Sequence variants of a minibinder against TsaE

The target is the bacterial tRNA threonylcarbamoyladenosine biosynthesis protein TsaE.

Target sequence: MRTHTVISESTADTESWAGNLAGLLQPGDVLALDGDLGAGKTAFVAGVAKALGVKGQVASPTFTLLRDHEAGEKRIALYHFDAYRISGAEEWYELGFDEYLAEGGVAAIEWAERIAKTLPPETIWINLEWLDENRRRITISWSDDRPFHECFTN

Starting binder sequence: PLTIAEWKAKMRREVYPLLRDIPRYSRKHHPQYSTVLSLNPEAMEVALDIAVPADDPEFQALYDAYEAAVAALRAQR

Modelled complex:
Amino acid sequence: MRTHTVISESTADTESWAGNLAGLLQPGDVLALDGDLGAGKTAFVAGVAKALGVKGQVASPTFTLLRDHEAGEKRIALYHFDAYRISGAEEWYELGFDEYLAEGGVAAIEWAERIAKTLPPETIWINLEWLDENRRRITISWSDDRPFHECFTN
Amino acid sequence: PLTIAEWKAKMRREVYPLLRDIPRYSRKHHPQYSTVLSLNPEAMEVALDIAVPADDPEFQALYDAYEAAVAALRAQR
Repeated sequence: MRTHTVISESTADTESWAGNLAGLLQPGDVLALDGDLGAGKTAFVAGVAKALGVKGQVASPTFTLLRDHEAGEKRIALYHFDAYRISGAEEWYELGFDEYLAEGGVAAIEWAERIAKTLPPETIWINLEWLDENRRRITISWSDDRPFHECFTN
Repeated sequence: PLTIAEWKAKMRREVYPLLRDIPRYSRKHHPQYSTVLSLNPEAMEVALDIAVPADDPEFQALYDAYEAAVAALRAQR
């Protein structure tokens, strides 16, 4: 397990960091986003979605499947979940959300600690901590065989 | 009128199977389509935004069953 911590100076900076991470994502990857309300989880997902070239932006619904791809390239589907209103693993399974994790897209899950026990061990954990009005501390945790530290170097 | 707990129990029994089955059907038979599901138990609201193609009557029947189940719950709210 490796970790890396950066300070984001703005919403745009958070989206840029998320975009750099998205460049290293592979089919089947799961991003688990934790942090208090207003800590930037949805902005992080928006940065990932933009970098993957996925059209159709939504706020933070319980679930969104985004498949709209740029012409000429095969694109990874984005499954955006917000587990805030999900009571736990049982409800997660009842809605069939576990099936999306097996389908080879990228899952981005806000409030993922609520369903942490359902997630694969190679899940990429993103913690966003509110520091002040403009700044966030972003901590990324991943398995040793991935080069995600490169997302945050200039 | 339903309490939030009663609404959730009816949703899990009567609607959640359709919220699982409809997107599963869509992914299998119409993989180009996007799906948005919004659940807000505190407001006793659910919304499923999905394209239902005119040339797939089986899909239309599933979606009609979902709409009927949701309408029944709204009438009890």

All structures and outcomes described here come from computational prediction, and none from measurement.

The first mutant, S34Y with N40Y, scores far below its parent, the starting binder. In the parent, Ser34 hydrogen-bonds to the backbone of target Leu65, and Asn40 to target Arg85. Tyrosines may be too bulky for these polar contacts, but the mutant has no reliable pose in which to check this.

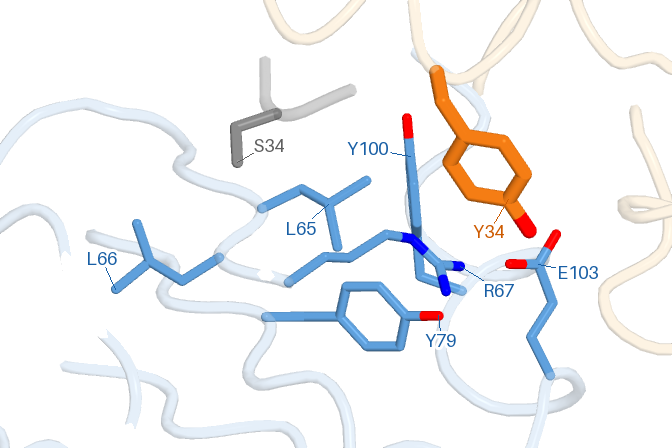
S34Y overlaid on the parent's pose near target Leu65, Leu66 and Arg67, with the old side chain gray, the new one orange and target residues blue. The close-ups each come from a single predicted structure, whose polar contacts are dashed; a bond that most other predictions lack is treated as absent in the text.

With Y16F and R20Y, predicted affinity is much lower. On the parent's first helix, Tyr16 hydrogen-bonds to target Glu91, while Arg20 rests against target Leu95 and Gly96. Phenylalanine lacks the hydroxyl for that bond, although the uncertain complex leaves either edit a possible cause.

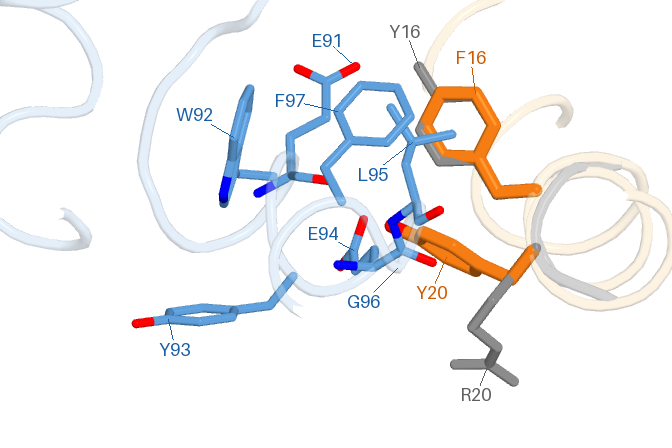
Y16F and R20Y on the parent's pose, near target Glu91, Leu95 and Gly96.

R12E with R24P comes out far behind in the prediction. Binder Arg12 and Arg24 form salt bridges with target Glu94 and Glu99, respectively. The mutant cannot be placed reliably, plausibly because glutamate repels this acidic surface and proline disrupts the helix.

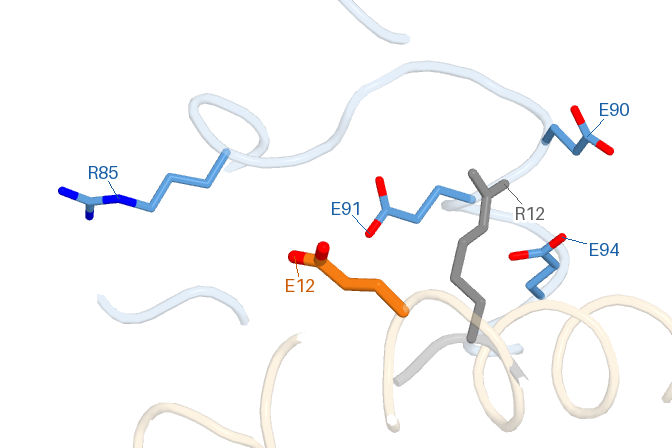
R12E on the parent's pose, near target Glu90, Glu91 and Glu94.

Combining Y16W and S34Q makes the design much less likely to bind, by the model. No dependable complex emerges. Tryptophan removes the hydroxyl directed at target Glu91, and glutamine may be too long to reproduce serine's bond to the target backbone.

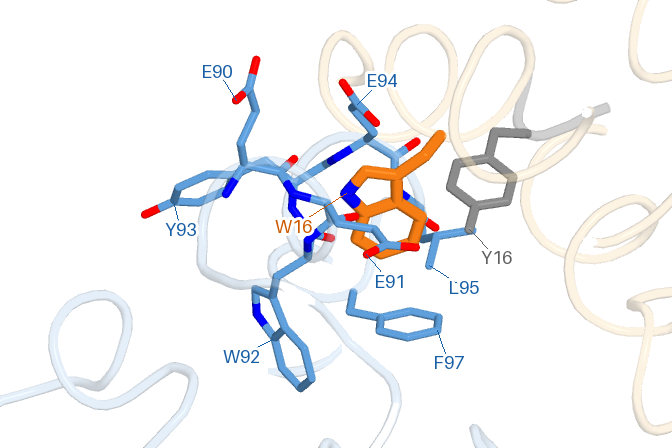
Y16W on the parent's pose, near target Glu91 and Leu95.

Predicted affinity decreases sharply with R12L and R27K. Leucine cannot form a salt bridge with target Glu94, and lysine may not reproduce the bonds from binder Arg27 to target Glu99, Tyr100 and Glu103. The new contacts are too uncertain to interpret.

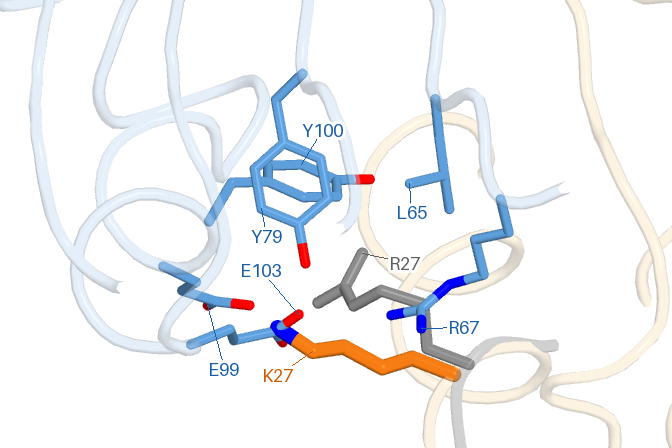
R27K on the parent's pose, near target Glu99, Tyr100 and Glu103.

The mutant carrying Y16F and L37Y scores far below the parent. Binder Leu37 sits on a strand that pairs with the target backbone, its side chain against target Phe63 and Phe97. Tyrosine might crowd this site, but the Tyr16 hydroxyl is also gone, and the binding mode is unresolved.

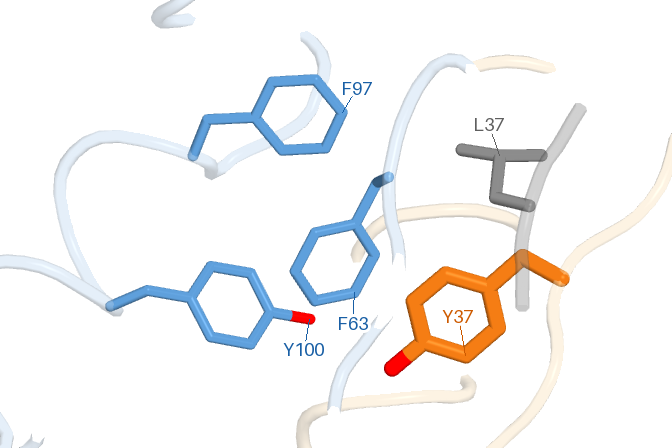
L37Y on the parent's pose, near target Phe63, Phe97 and Tyr100.

For V36R with N40I, predicted affinity is far lower. On the binder strand, a long charged residue replaces the valine touching target Pro61, and isoleucine removes the side-chain hydrogen bond to target Arg85. Either could explain why the model finds no convincing placement.

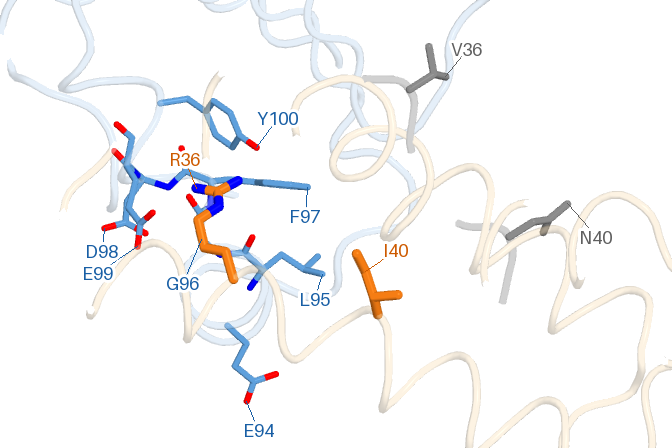
V36R and N40I on the parent's pose, with target residues Glu94 through Tyr100.

R12N with L37Y falls far behind in the prediction. No trustworthy pose results. Asparagine gives up the charge that pairs with target Glu94, while tyrosine may fit poorly beside the rings of target Phe63 and Phe97.

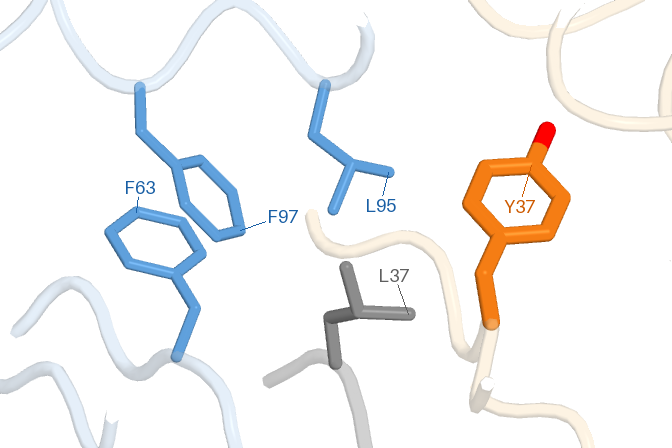
L37Y on the parent's pose, near target Phe63, Leu95 and Phe97.

P1G comes out ahead in the prediction and becomes the parent. Neither residue at the binder's N-terminus makes steady contact with the target, so local contacts do not explain the gain. The pose shifts, however: binder Tyr16 gains packing against target Glu94, and binder Arg24 against target Glu99 and Tyr100. Binder Arg27 loses its bonds to those last two residues, and binder Leu37 now pairs with the backbone of target Leu65 and Leu66 instead of Thr62 and Phe63.

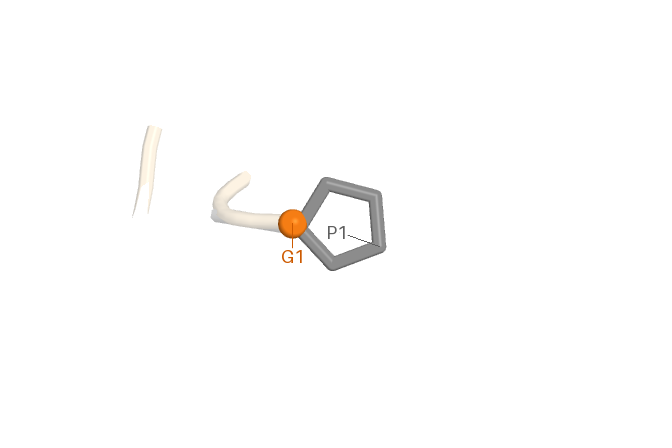
P1G with the old binder overlaid on the new pose, and no target residue near enough to draw.

With R27E and L37D, predicted affinity decreases steeply. In this parent, Arg27 forms a salt bridge with target Asp68, and Leu37 touches target Phe97. The mutant has no credible pose, probably because one new carboxylate faces acidic residues and the other a hydrophobic patch.

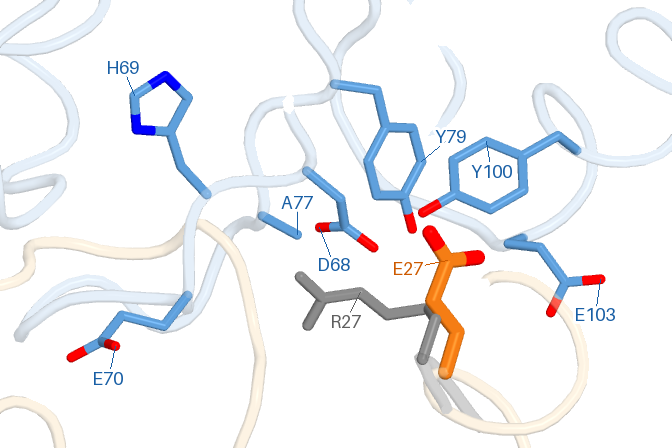
R27E on the parent's pose, near target Asp68, His69 and Tyr79.

R27K with S34K scores above the parent, and both edits are carried forward. Binder Lys27 lies against target Tyr100 and Glu103, leaving the arginine's site at target Asp68. In the binder loop, Lys34 rests on target Asp68 and Glu70, which serine only grazed. A longer, positive side chain plausibly suits that acidic pair, though neither edit is tested alone.

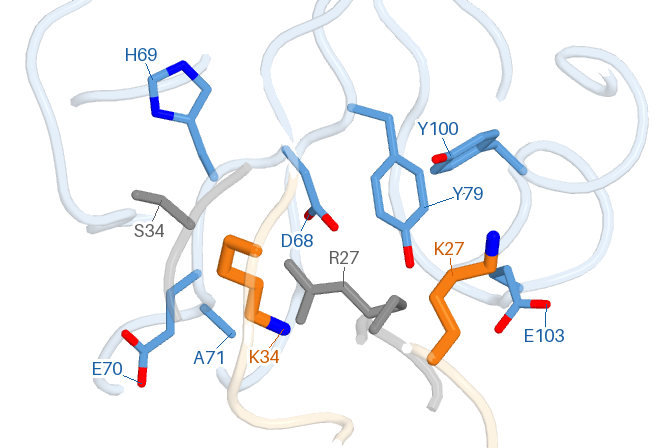
R27K and S34K near target Asp68, Glu70, Tyr100 and Glu103.

Predicted affinity increases with K27R and L39I, and this mutant becomes the parent. The restored Arg27 adds salt bridges to target Glu99 and Glu103 and a hydrogen bond to target Tyr100. Binder Ile39, like leucine, bonds to the backbone of target Phe63 and touches target Leu65. Arginine's capacity for several polar bonds may explain the gain, despite a lost bridge from binder Lys8 to target Glu91, but isoleucine could also contribute.

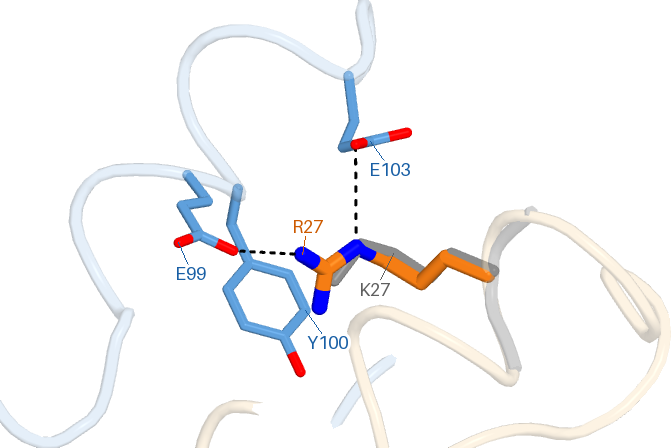
K27R near target Glu99, Tyr100 and Glu103.

T35V with S38D is less likely to bind, by the model. Binder residue 35 switches its backbone pairing from target Asp68 to Leu65, as in the starting design. Binder Asp38 touches target Pro61, whereas serine hydrogen-bonded to target Thr64. The strand appears to slip into a less favorable register.

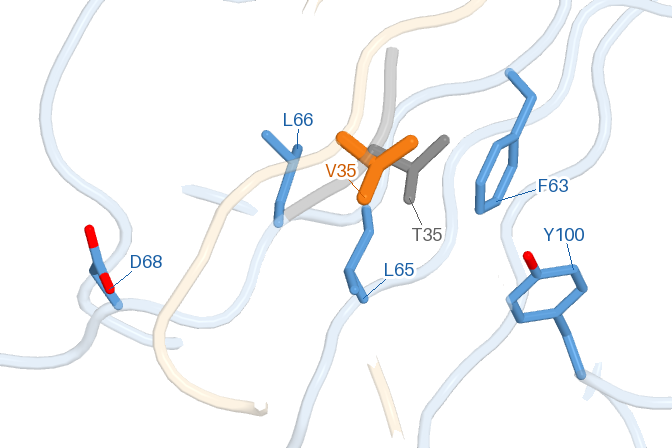
T35V near target Phe63, Leu65 and Asp68.

R12N and L19Y together score far below the parent. Binder Asn12 hydrogen-bonds to target Glu94 but loses arginine's salt bridges to target Glu90 and Glu94. Binder Tyr19 touches target Leu95 as leucine did, while bonds to target Glu99 and Thr64 disappear elsewhere. Lost charge pairing is a likely cause, although the larger ring may share responsibility.

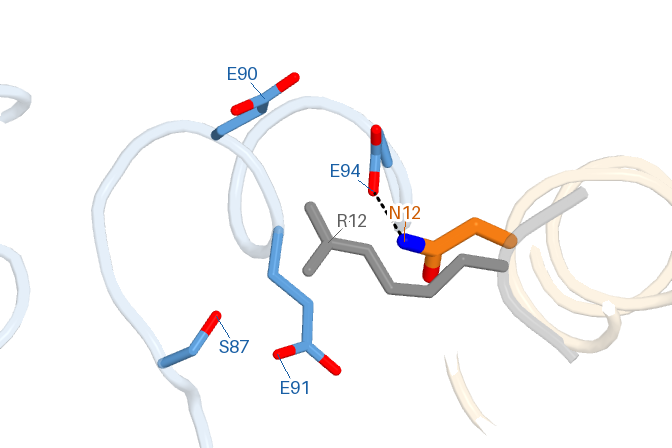
R12N near target Glu90, Glu91 and Glu94.

L37V leaves predicted affinity essentially unchanged and is not retained. Valine preserves the backbone bonds to target Leu65 and Leu66, and trades packing against target Phe97 for Leu66. Either aliphatic side chain seems adequate while the strand stays paired.

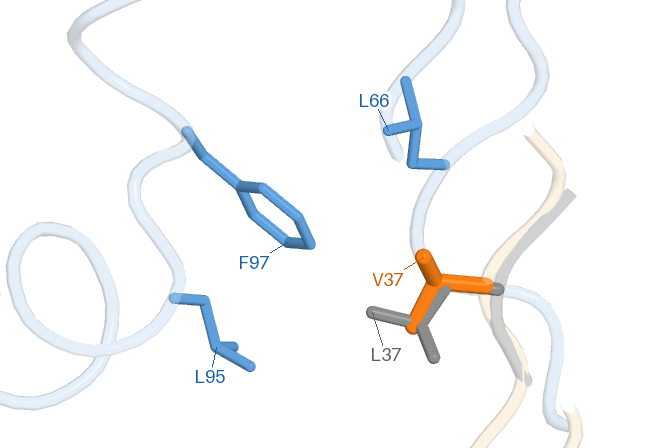
L37V near target Leu66, Leu95 and Phe97.

With K34S and T35Y, the design comes out far behind in the prediction. Binder Tyr35 keeps the backbone pairing with target Asp68, adds packing against target Leu66 and Tyr100, and hydrogen-bonds to the latter. Binder Ser34, however, scarcely reaches target Asp68 and Glu70. Losing lysine may outweigh the added contacts, or tyrosine may itself be unfavorable.

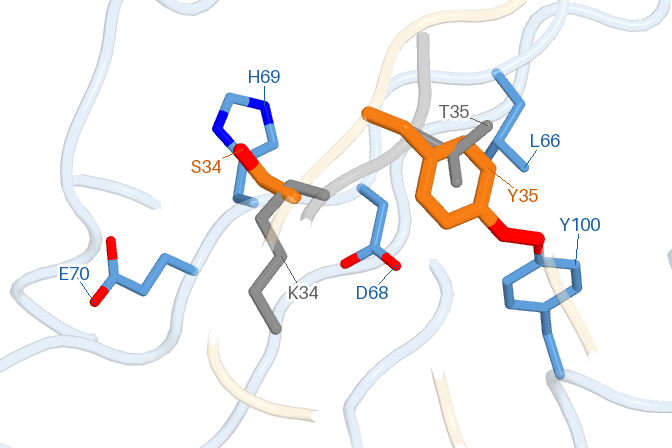
K34S and T35Y near target Leu66, Asp68, Glu70 and Tyr100.

Y16K with R20M is far less likely to bind, by the model. The binder helix loses the ring lying over target Glu91 and Leu95, along with the arginine beside target Gly96. Poorer packing is a reasonable inference, but no reliable structure supports it.

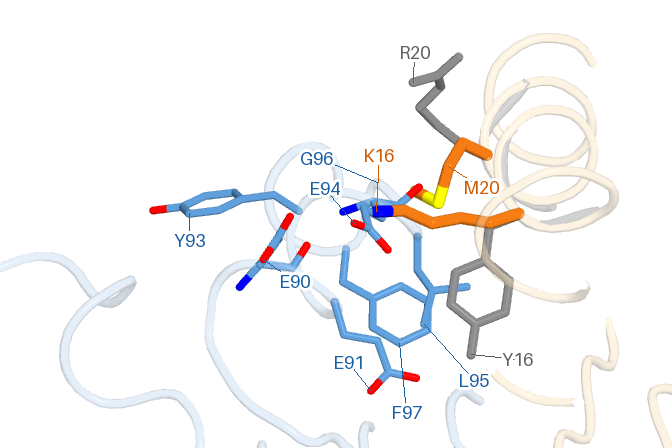
Y16K and R20M on the parent's pose, near target Glu91, Leu95 and Gly96.

For H30R with T35V, predicted affinity is much lower. Binder loop residue 30 has no consistent target contact before or after, and Val35 keeps the backbone bond to target Asp68. The effect may be indirect: binder Tyr33 engages Asp68 as binder Lys34 leaves it, and binder Arg27 loses its bonds to target Glu99 and Tyr100.

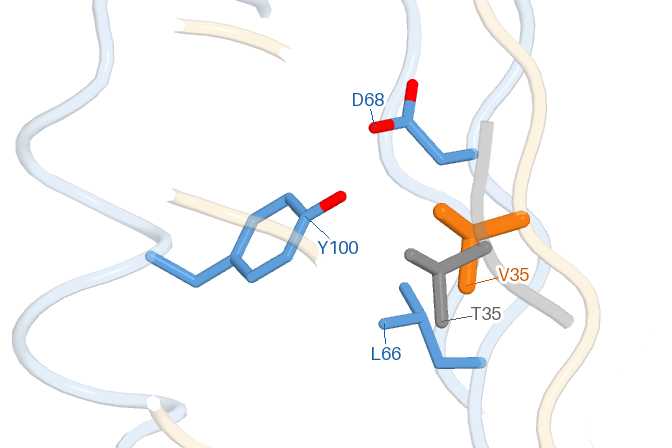
T35V near target Leu66, Asp68 and Tyr100.

K8R with K34T scores about level with the parent, which is kept. On the binder helix, Arg8 gains a salt bridge to target Glu91, while in the loop Thr34 still touches target Asp68 and Glu70. Contact may matter more than charge at position 34, unless the two edits offset each other.

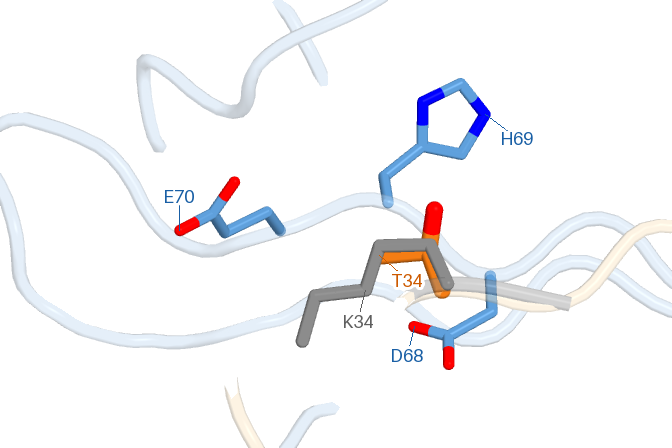
K34T near target Asp68, His69 and Glu70.

The best design overall carries P1G, S34K and L39I, with Arg27 restored. It scores far above the starting binder, and its interface is predicted with confidence.

Final binder sequence: GLTIAEWKAKMRREVYPLLRDIPRYSRKHHPQYKTVLSINPEAMEVALDIAVPADDPEFQALYDAYEAAVAALRAQR

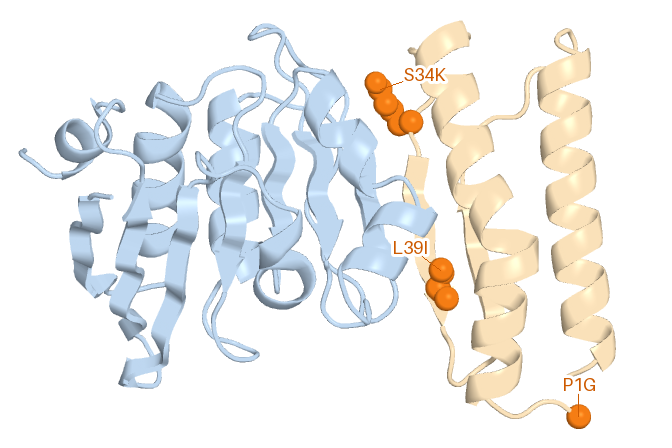
The final complex, with the target pale blue, the binder pale orange and side chains that differ from the start as orange spheres.

The predictions favor a binder that presents a positively charged helix to the acidic helical surface of TsaE. Binder Arg12 pairs with target Glu90 and Glu94, Arg24 with target Glu99, and Arg27 with target Glu99 and Glu103 while also bonding to target Tyr100. Between these anchors, binder Tyr16, Leu19 and Arg20 cover target Leu95, with the tyrosine hydrogen-bonded to target Glu91.

They also favor a strand in which binder Thr35, Leu37 and Ile39 pair with the target backbone between Phe63 and Asp68. Aliphatic side chains suit binder positions 37 and 39, serine at 38 bonds to target Thr64, and lysine or perhaps threonine at 34 reaches target Asp68 and Glu70.

Disfavored designs include those that replace binder Arg12, Tyr16 or Thr35, put proline in the helix, add acidic residues to the interface, or place tyrosine on the strand. These cautions all rest on paired edits, so the cost of each single substitution remains uncertain.